Redesigning a minibinder against HPr

The target was an HPr family phosphocarrier protein from Eubacteriales. Its site comprised a helical surface bearing leucine and arginine side chains, with neighbouring loops and strands.

Target sequence: MIVKPITFPNHQPLNRTLAAQVVQTASRFDARVMIRRHQKVVNAKSMLGLLSLDADEQNEMFLVCDGADEEAASAAVLPFFEA

Starting 94-residue binder: MSIIDELERYKRILENADPDDEEIAEDLFVDIFFLLRDNGGRFFRYLRPHFRRVIRAVNDDQADGGGLTAANTRRLFRFIRRIIDYLLRELRAA

Folding the sequences together gives this model.
């Protein structure tokens, strides 16, 4: 399991294009790709999951990849969220 | 294309959709969310808590890697219908 701290790019919520790119990229991997914020875990392979990621500046977020290809998944998805 | 034109297009898609089609339900929900966030002004501020509540309910289904349940797909369609009808009424009255 790989856990990396992440933030919204430019401290703004994901726009439609960026969210679609994250879903498409995460969906290429067998590993679970999730974003954890506070008490909730959301599926990064789902647009609905990503829509729950409002730009709440006070909540830390983490990229969580867990599976056989978790390192590749983390490496591919992490650049969308590095601030 | 105006917000009313987009909402009328979404309403047609909704009315012709299979009520168990989770992809259409998700697509419409996402489309309306971004339409309002980018263009909705006060309507987005008012409706944002309602969007958040529905997203939380359906994300619990997907947290274990599964798709949407039939019940949550229908919840999305009911929510989408209420939002479209509300917005069309408000925008046409303005």
């Amino acid at each position: 399991m790989i856990v990396k701290p992440i933030t919204f790019p430019n401290h703004q919520p994901l726009n439609r294009t960026l969210a679609a790119q994250v879903v498409q990229t995460a969906s290429r991997f067998d590993a679970r790709v999730m974003i954890r914020r506070h008490q909730k875990v959301v599926n990064a392979k789902s647009m609905l999951g990503l829509l729950s990621l409002d730009a709440d500046e006070q909540n830390e977020m983490f990229l969580v990849c867990d599976g056989a290809d978790e390192e590749a998944a983390s490496a591919a998805v992490l650049p969308f969220f590095e601030a | 294309m105006s917000i009313i034109d987009e909402l009328e297009r979404y309403k047609r898609i909704l009315e012709n959709a299979d009520p168990d089609d989770e992809e259409i339900a998700e697509d419409l929900f996402v489309d309306i969310f971004f339409l309002l966030r980018d263009n909705g002004g006060r309507f987005f501020r008012y409706l944002r808590p309602h969007f958040r509540r529905v997203i939380r309910a359906v994300n619990d289904d997907q947290a274990d890697g599964g798709g949407l349940t039939a019940a949550n797909t229908r919840r999305l369609f009911r929510f989408i219908r209420r939002i479209i009808d509300y917005l069309l009424r408000e925008l046409r009255a303005a």

All structures and outcomes here were computed, and no affinity was measured. Each step mutated the best binder so far, the incumbent, and was compared with it. Initially, the binder's second and third helices faced the target around its Leu48 and Leu51.

Step 1 combined Phe33→Val and Phe34→Asp in helix 2 with Val58→Tyr in helix 3. Both phenylalanines had touched target Leu51, Phe34 also met Asn15 and Arg16, and Val58 grazed Leu48. Predicted affinity decreased sharply. No reliable pose emerged, possibly because the aromatic cover over Leu51 was gone.

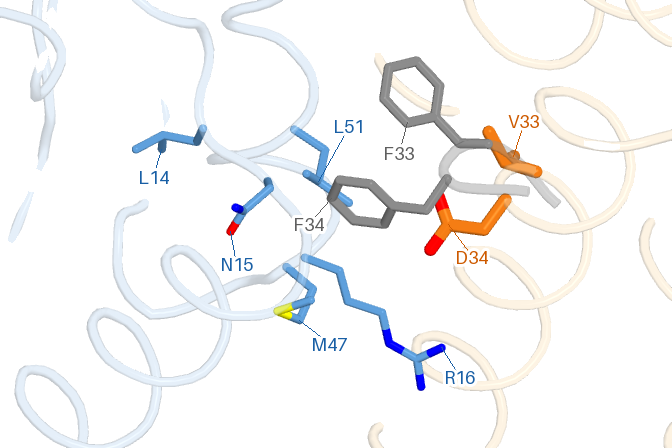
Phe34→Asp and Phe33→Val near target Arg16 and Leu51, with old side chains gray, new ones orange and target residues blue. Each close-up shows one of several predicted models, with close polar atoms joined by dashes; some don't hold up in repeat predictions, and the text doesn't count them.

Step 2 tried Phe29→Leu and Arg37→Lys in helix 2. Phe29 had rested on target Leu48 and Leu51, while Arg37 touched Pro13 and hydrogen-bonded to the Leu14 backbone. Predicted binding was essentially unchanged, and the incumbent stayed. Leucine kept Leu48 and lysine kept the hydrogen bond, so these conservative replacements apparently preserved enough.

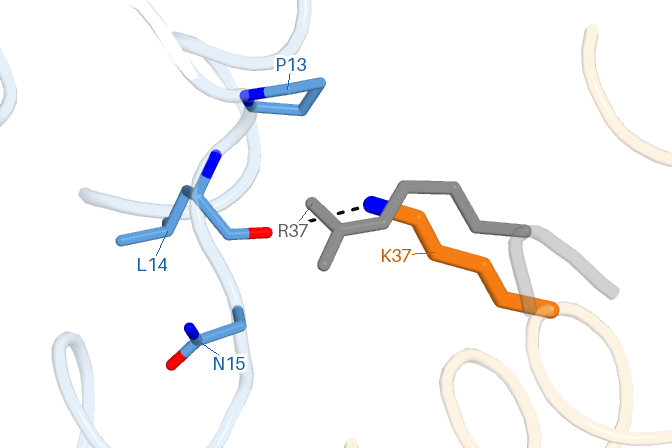
Arg37→Lys beside target Pro13, Leu14 and Asn15.

Step 3 paired Phe34→Gln with Ile55→Phe, whose helix 3 isoleucine had contacted target Leu51 and Ser52. The variant underperformed in silico. Phe55 additionally reached Leu48, but Gln34 retained only Arg16, and binder Phe29 lost Leu51. Poorer packing around that leucine may have outweighed the gain.

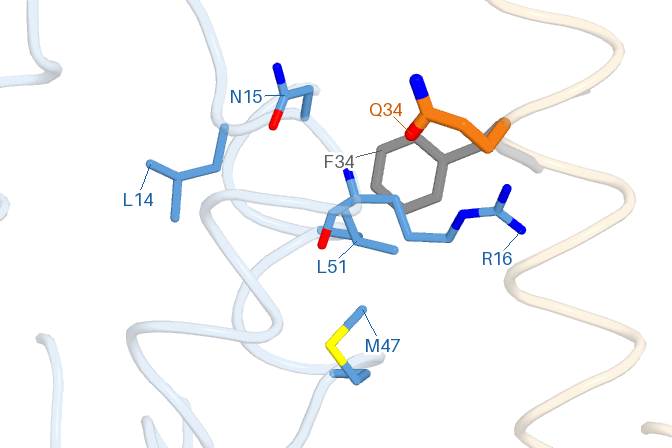
Phe34→Gln near target Asn15, Arg16 and Leu51.

Step 4 made Phe34→His, again at the Leu51 contact, and Gln62→Asn, shortening a side chain hydrogen-bonded to target Ser46. Predicted binding was reduced. The complex could not be placed with confidence, leaving no contacts to explain the loss.

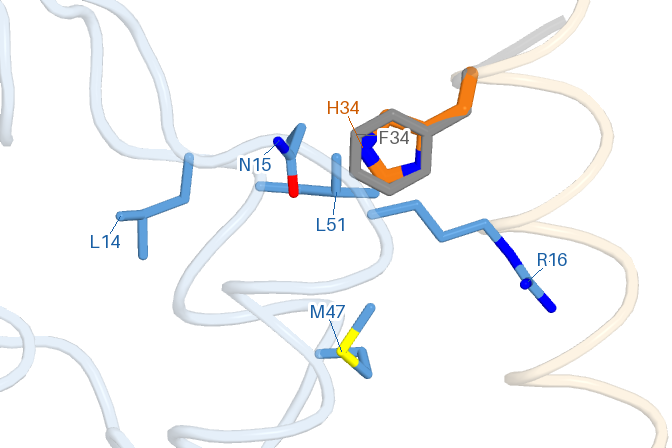
Phe34→His near target Asn15, Arg16 and Leu51.

Step 5 introduced Gln62→Leu and Ala63→Leu at the end of helix 3. Gln62 had bonded to target Ser46, and Ala63 had no stable partner. Predicted affinity increased greatly, making this the incumbent. Leu62 met target Leu48, Leu63 lay across Val41, Val42 and Asn43, and their backbones hydrogen-bonded to Asn43 and Arg32, respectively. Binder Asn59 also bonded to the target's Val41 backbone, while binder Arg52 switched from Asp54 to Glu57. Together, the leucines probably helped by burying nonpolar surface and seating the helix against the strand.

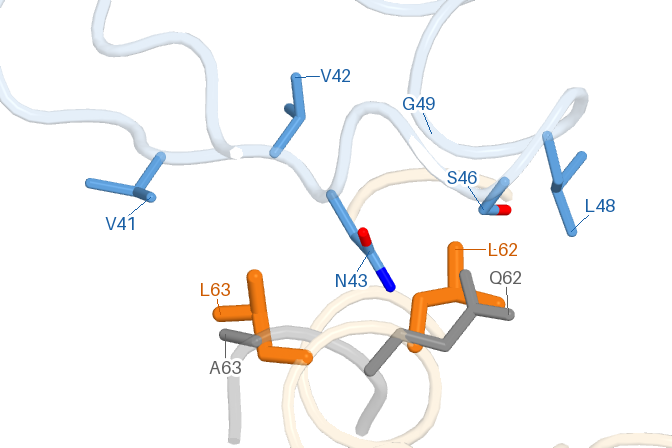
Gln62→Leu and Ala63→Leu beside target Val41, Val42, Asn43 and Leu48.

Step 6 applied Phe29→Met, Phe33→Lys and Phe34→Glu to the rings surrounding target Leu51. The predicted effect was strongly negative, with no dependable pose. Charges would be costly to bury against a leucine, which offered a plausible explanation.

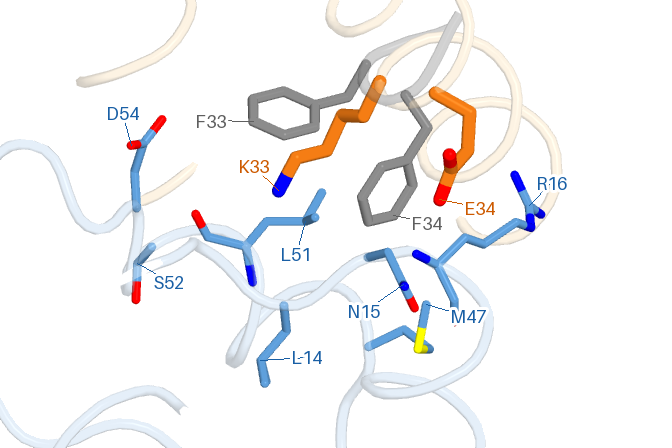
Phe34→Glu and Phe33→Lys near target Arg16 and Leu51, with the variant laid onto the incumbent's pose.

Step 7 combined Phe33→Met, at target Leu51, with Asn59→Glu, at the hydrogen bond to the Val41 backbone. It badly underperformed in silico. Met33 still touched Leu51 and Glu59 formed a salt bridge with target Lys40, but the backbone bond disappeared, as did binder Phe29's contact with Leu51. Glutamate cannot donate that bond as an amide can, although either mutation could have been responsible.

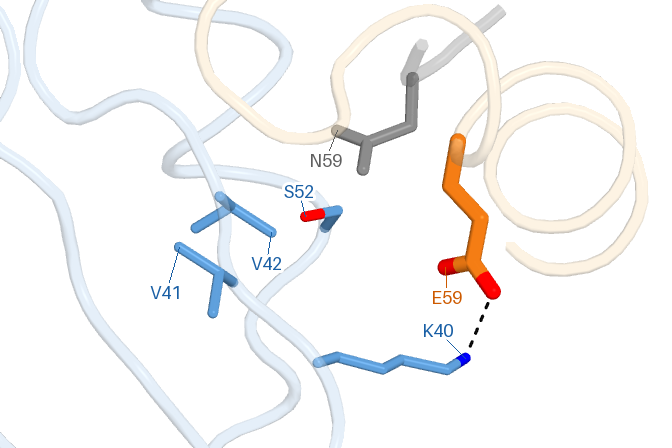
Asn59→Glu beside target Lys40 and Val41.

Step 8 made Phe44→Leu and Ile55→Thr in helix 3. Phe44 had only brushed target Asp54, whereas Ile55 sat on Leu51 and Ser52. Predicted affinity decreased. Leu44 had no lasting contact and Thr55 touched only Leu48, suggesting that a small, polar side chain filled this space poorly.

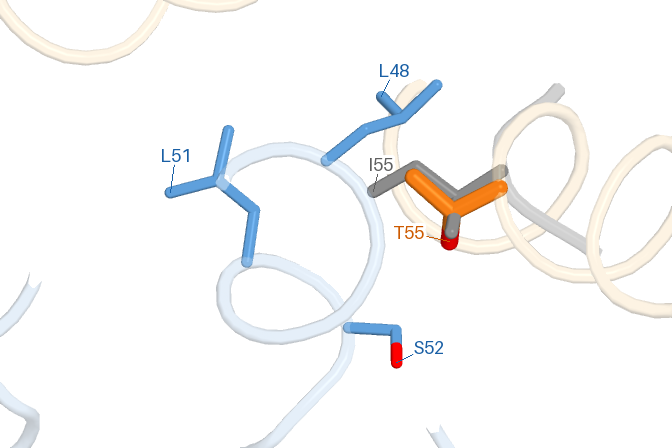
Ile55→Thr among target Leu48, Leu51 and Ser52.

Step 9 paired Arg37→Ala with Arg56→Asp. Arg37 had engaged target Pro13 and Leu14, and Arg56, in helix 3, lay near the similarly charged Lys40. Predicted binding was improved, and both mutations were carried forward. Ala37 left the target and binder Leu63 lost its Arg32 bond, but Asp56 formed a salt bridge with Lys40, and binder Arg52 regained Asp54. Turning repulsion into attraction was the likeliest benefit.

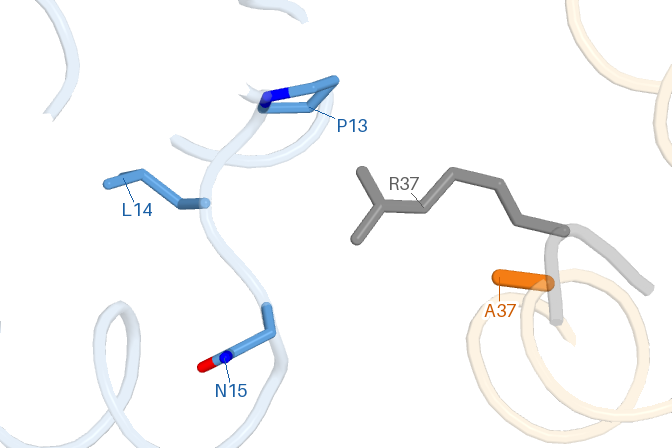
Arg37→Ala beside target Pro13, Leu14 and Asn15.

Step 10 brought Val30→Thr, Arg52→Gln and Ile55→Leu. Val30 had touched target Met47 and Leu51, Arg52 paired with Asp54, and Ile55 by now covered Leu48, Leu51 and Ser52. The variant outperformed the incumbent in silico and replaced it. Thr30 kept only Met47, Gln52 settled against target Ser52, and Leu55 retained the isoleucine's partners. Binder Arg48 gained a hydrogen bond to the Leu51 backbone. Helix 3 may have fitted more snugly, but no single mutation could be credited.

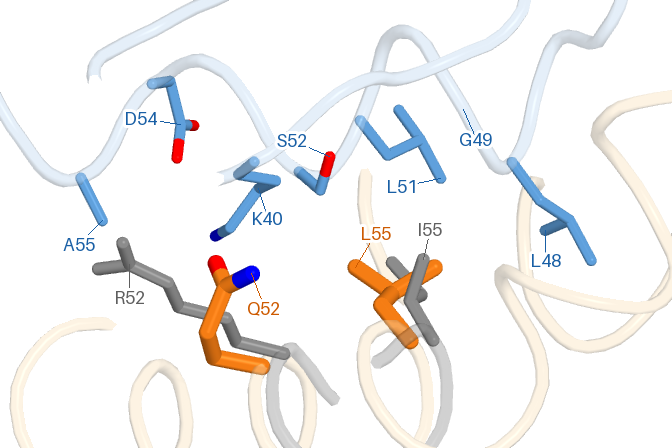
Ile55→Leu and Arg52→Gln near target Leu48, Leu51, Ser52 and Asp54.

Step 11 tried Phe34→Asp, replacing the ring on target Asn15, Arg16 and Leu51, with Leu63→Phe, whose leucine then lay on Met34, Val41 and Val42. Predicted binding was severely reduced. Phe63 kept its partners and added Asn43, but Asp34 touched only Arg16, and binder Phe29 and Arg48 both lost Leu51. A negative charge near Arg16 seemed a poor substitute for aromatic packing.

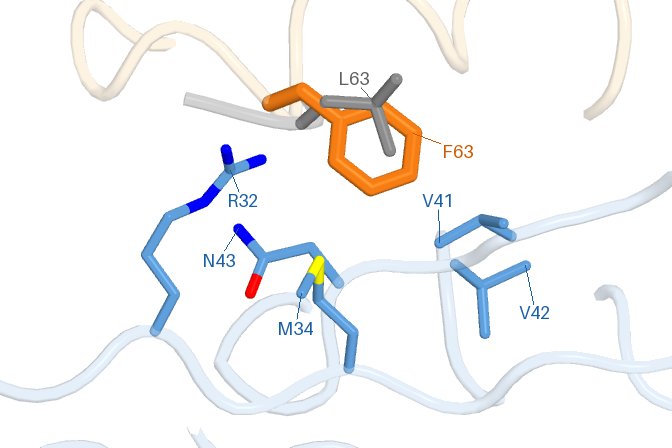
Leu63→Phe beside target Met34, Val41, Val42 and Asn43.

Step 12 made Asp60→Gly in helix 3 and Gly66→Asn in the following loop, neither a steady contact. Predicted affinity hardly moved, and neither was kept. The replacements also stayed clear of the target, presumably explaining the indifference.

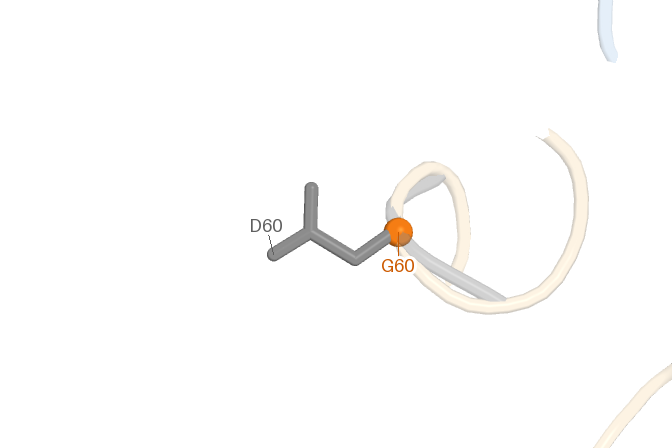
Asp60→Gly, with no target residue close enough to draw.

Step 13 combined Asp31→Ser, at a helix 2 salt bridge to target Arg16, with Ala70→Arg, away from the interface in helix 4. The predicted effect was neutral, so the incumbent remained. Arg70 found no partner, while Ser31 hydrogen-bonded to Arg16, suggesting that an uncharged polar group sufficed there.

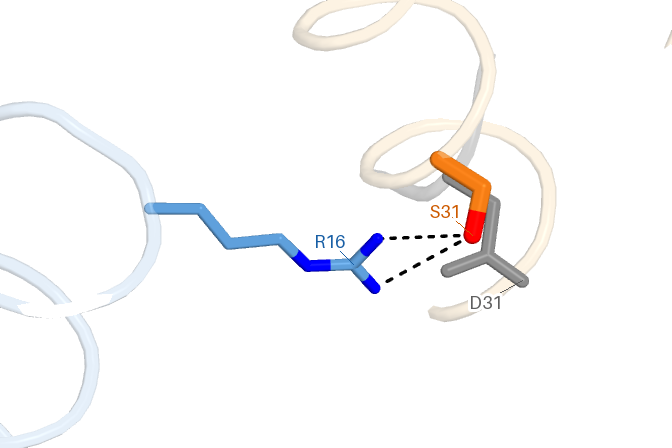
Asp31→Ser beside target Arg16.

Step 14 introduced Ile24→Thr and Ala37→Arg at helix 2 positions lacking stable contacts. The variant performed comparably in silico and was not retained. Thr24 remained uninvolved, and Arg37 recovered target Pro13 and Leu14. These contacts apparently added little, pointing further to Asp56 as the source of step 9's gain.

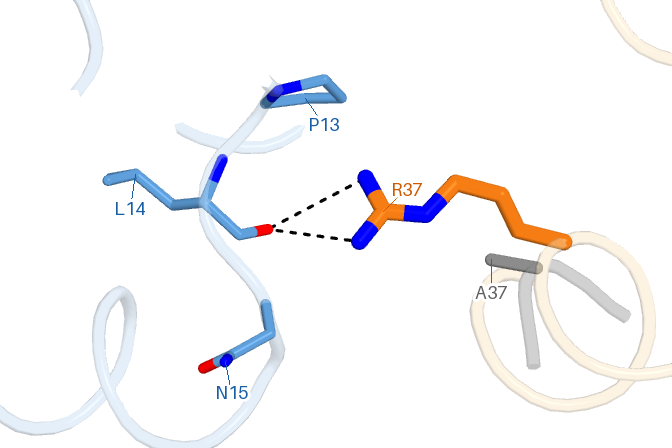
Ala37→Arg beside target Pro13, Leu14 and Asn15.

Step 15 grouped Ile32→Leu, Ala37→Arg and Gly66→Asn, all at positions then without steady partners. Predicted binding was again about unchanged, leaving the incumbent in place. Only Arg37 engaged the target, through Pro13, Leu14 and a salt bridge to Asp54. Binder Arg48 lost its Leu51 bond amid other contact shifts, so gains and losses may have cancelled.

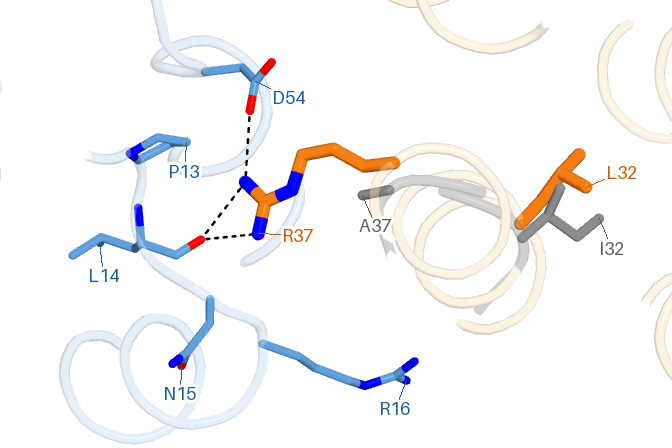
Ala37→Arg and Ile32→Leu near target Pro13, Leu14 and Asp54.

Step 16 made Thr30→Phe, Arg48→Ser and Asp64→Gly. Thr30 had touched target Met47, Arg48 bonded to the Leu51 backbone, and Asp64, in a loop, skimmed Arg32. Predicted affinity decreased steeply. Without a credible pose, crowding by the ring and loss of the arginine's bond remained only conjectures.

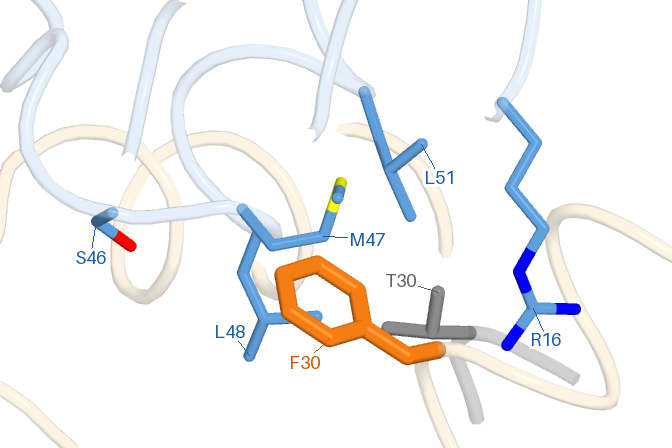
Thr30→Phe near target Met47, Leu48 and Leu51, with the variant laid onto the incumbent's pose.

The best design was therefore that of step 10, carrying Val30→Thr, Arg37→Ala, Arg52→Gln, Ile55→Leu, Arg56→Asp, Gln62→Leu and Ala63→Leu. Its predicted binding far exceeded the starting design's, and its interface was confidently modelled.

Final sequence: MSIIDELERYKRILENADPDDEEIAEDLFTDIFFLLADNGGRFFRYLRPHFQRVLDAVNDDLLDGGGLTAANTRRLFRFIRRIIDYLLRELRAA

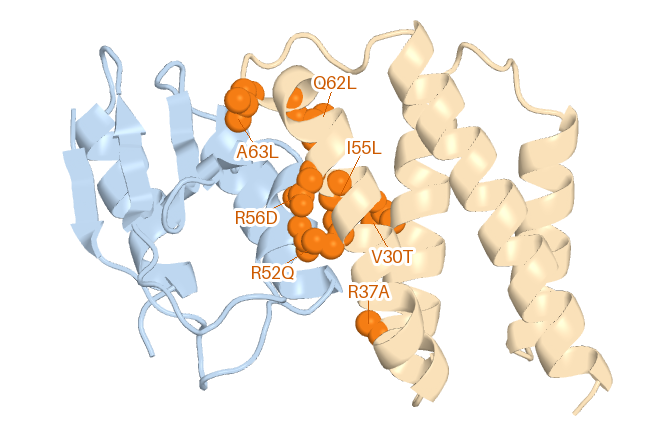
The final complex, with the target pale blue, the binder pale orange and side chains differing from the start as orange spheres.

Overall, the predictions favored hydrophobic cover for target Leu48 and Leu51, supplied by binder Phe33, Phe34, Leu55 and a sizeable nonpolar residue at 29. They favored leucines at 62 and 63, extending that cover to the target's strands. Around this core, they favored binder Asp56 opposite target Lys40, and backbone-binding side chains, Asn59 and Arg48, facing target Val41 and Leu51. Small Thr30 and neutral Gln52 suited the best model, binder position 31 accepted either aspartate or serine beside target Arg16, and position 37 was permissive. Although mutations always came in groups, the predictions argued against polar or charged residues at binder positions 33, 34 and 55, a positive charge facing Lys40, and giving up core packing or backbone hydrogen bonds for a new salt bridge.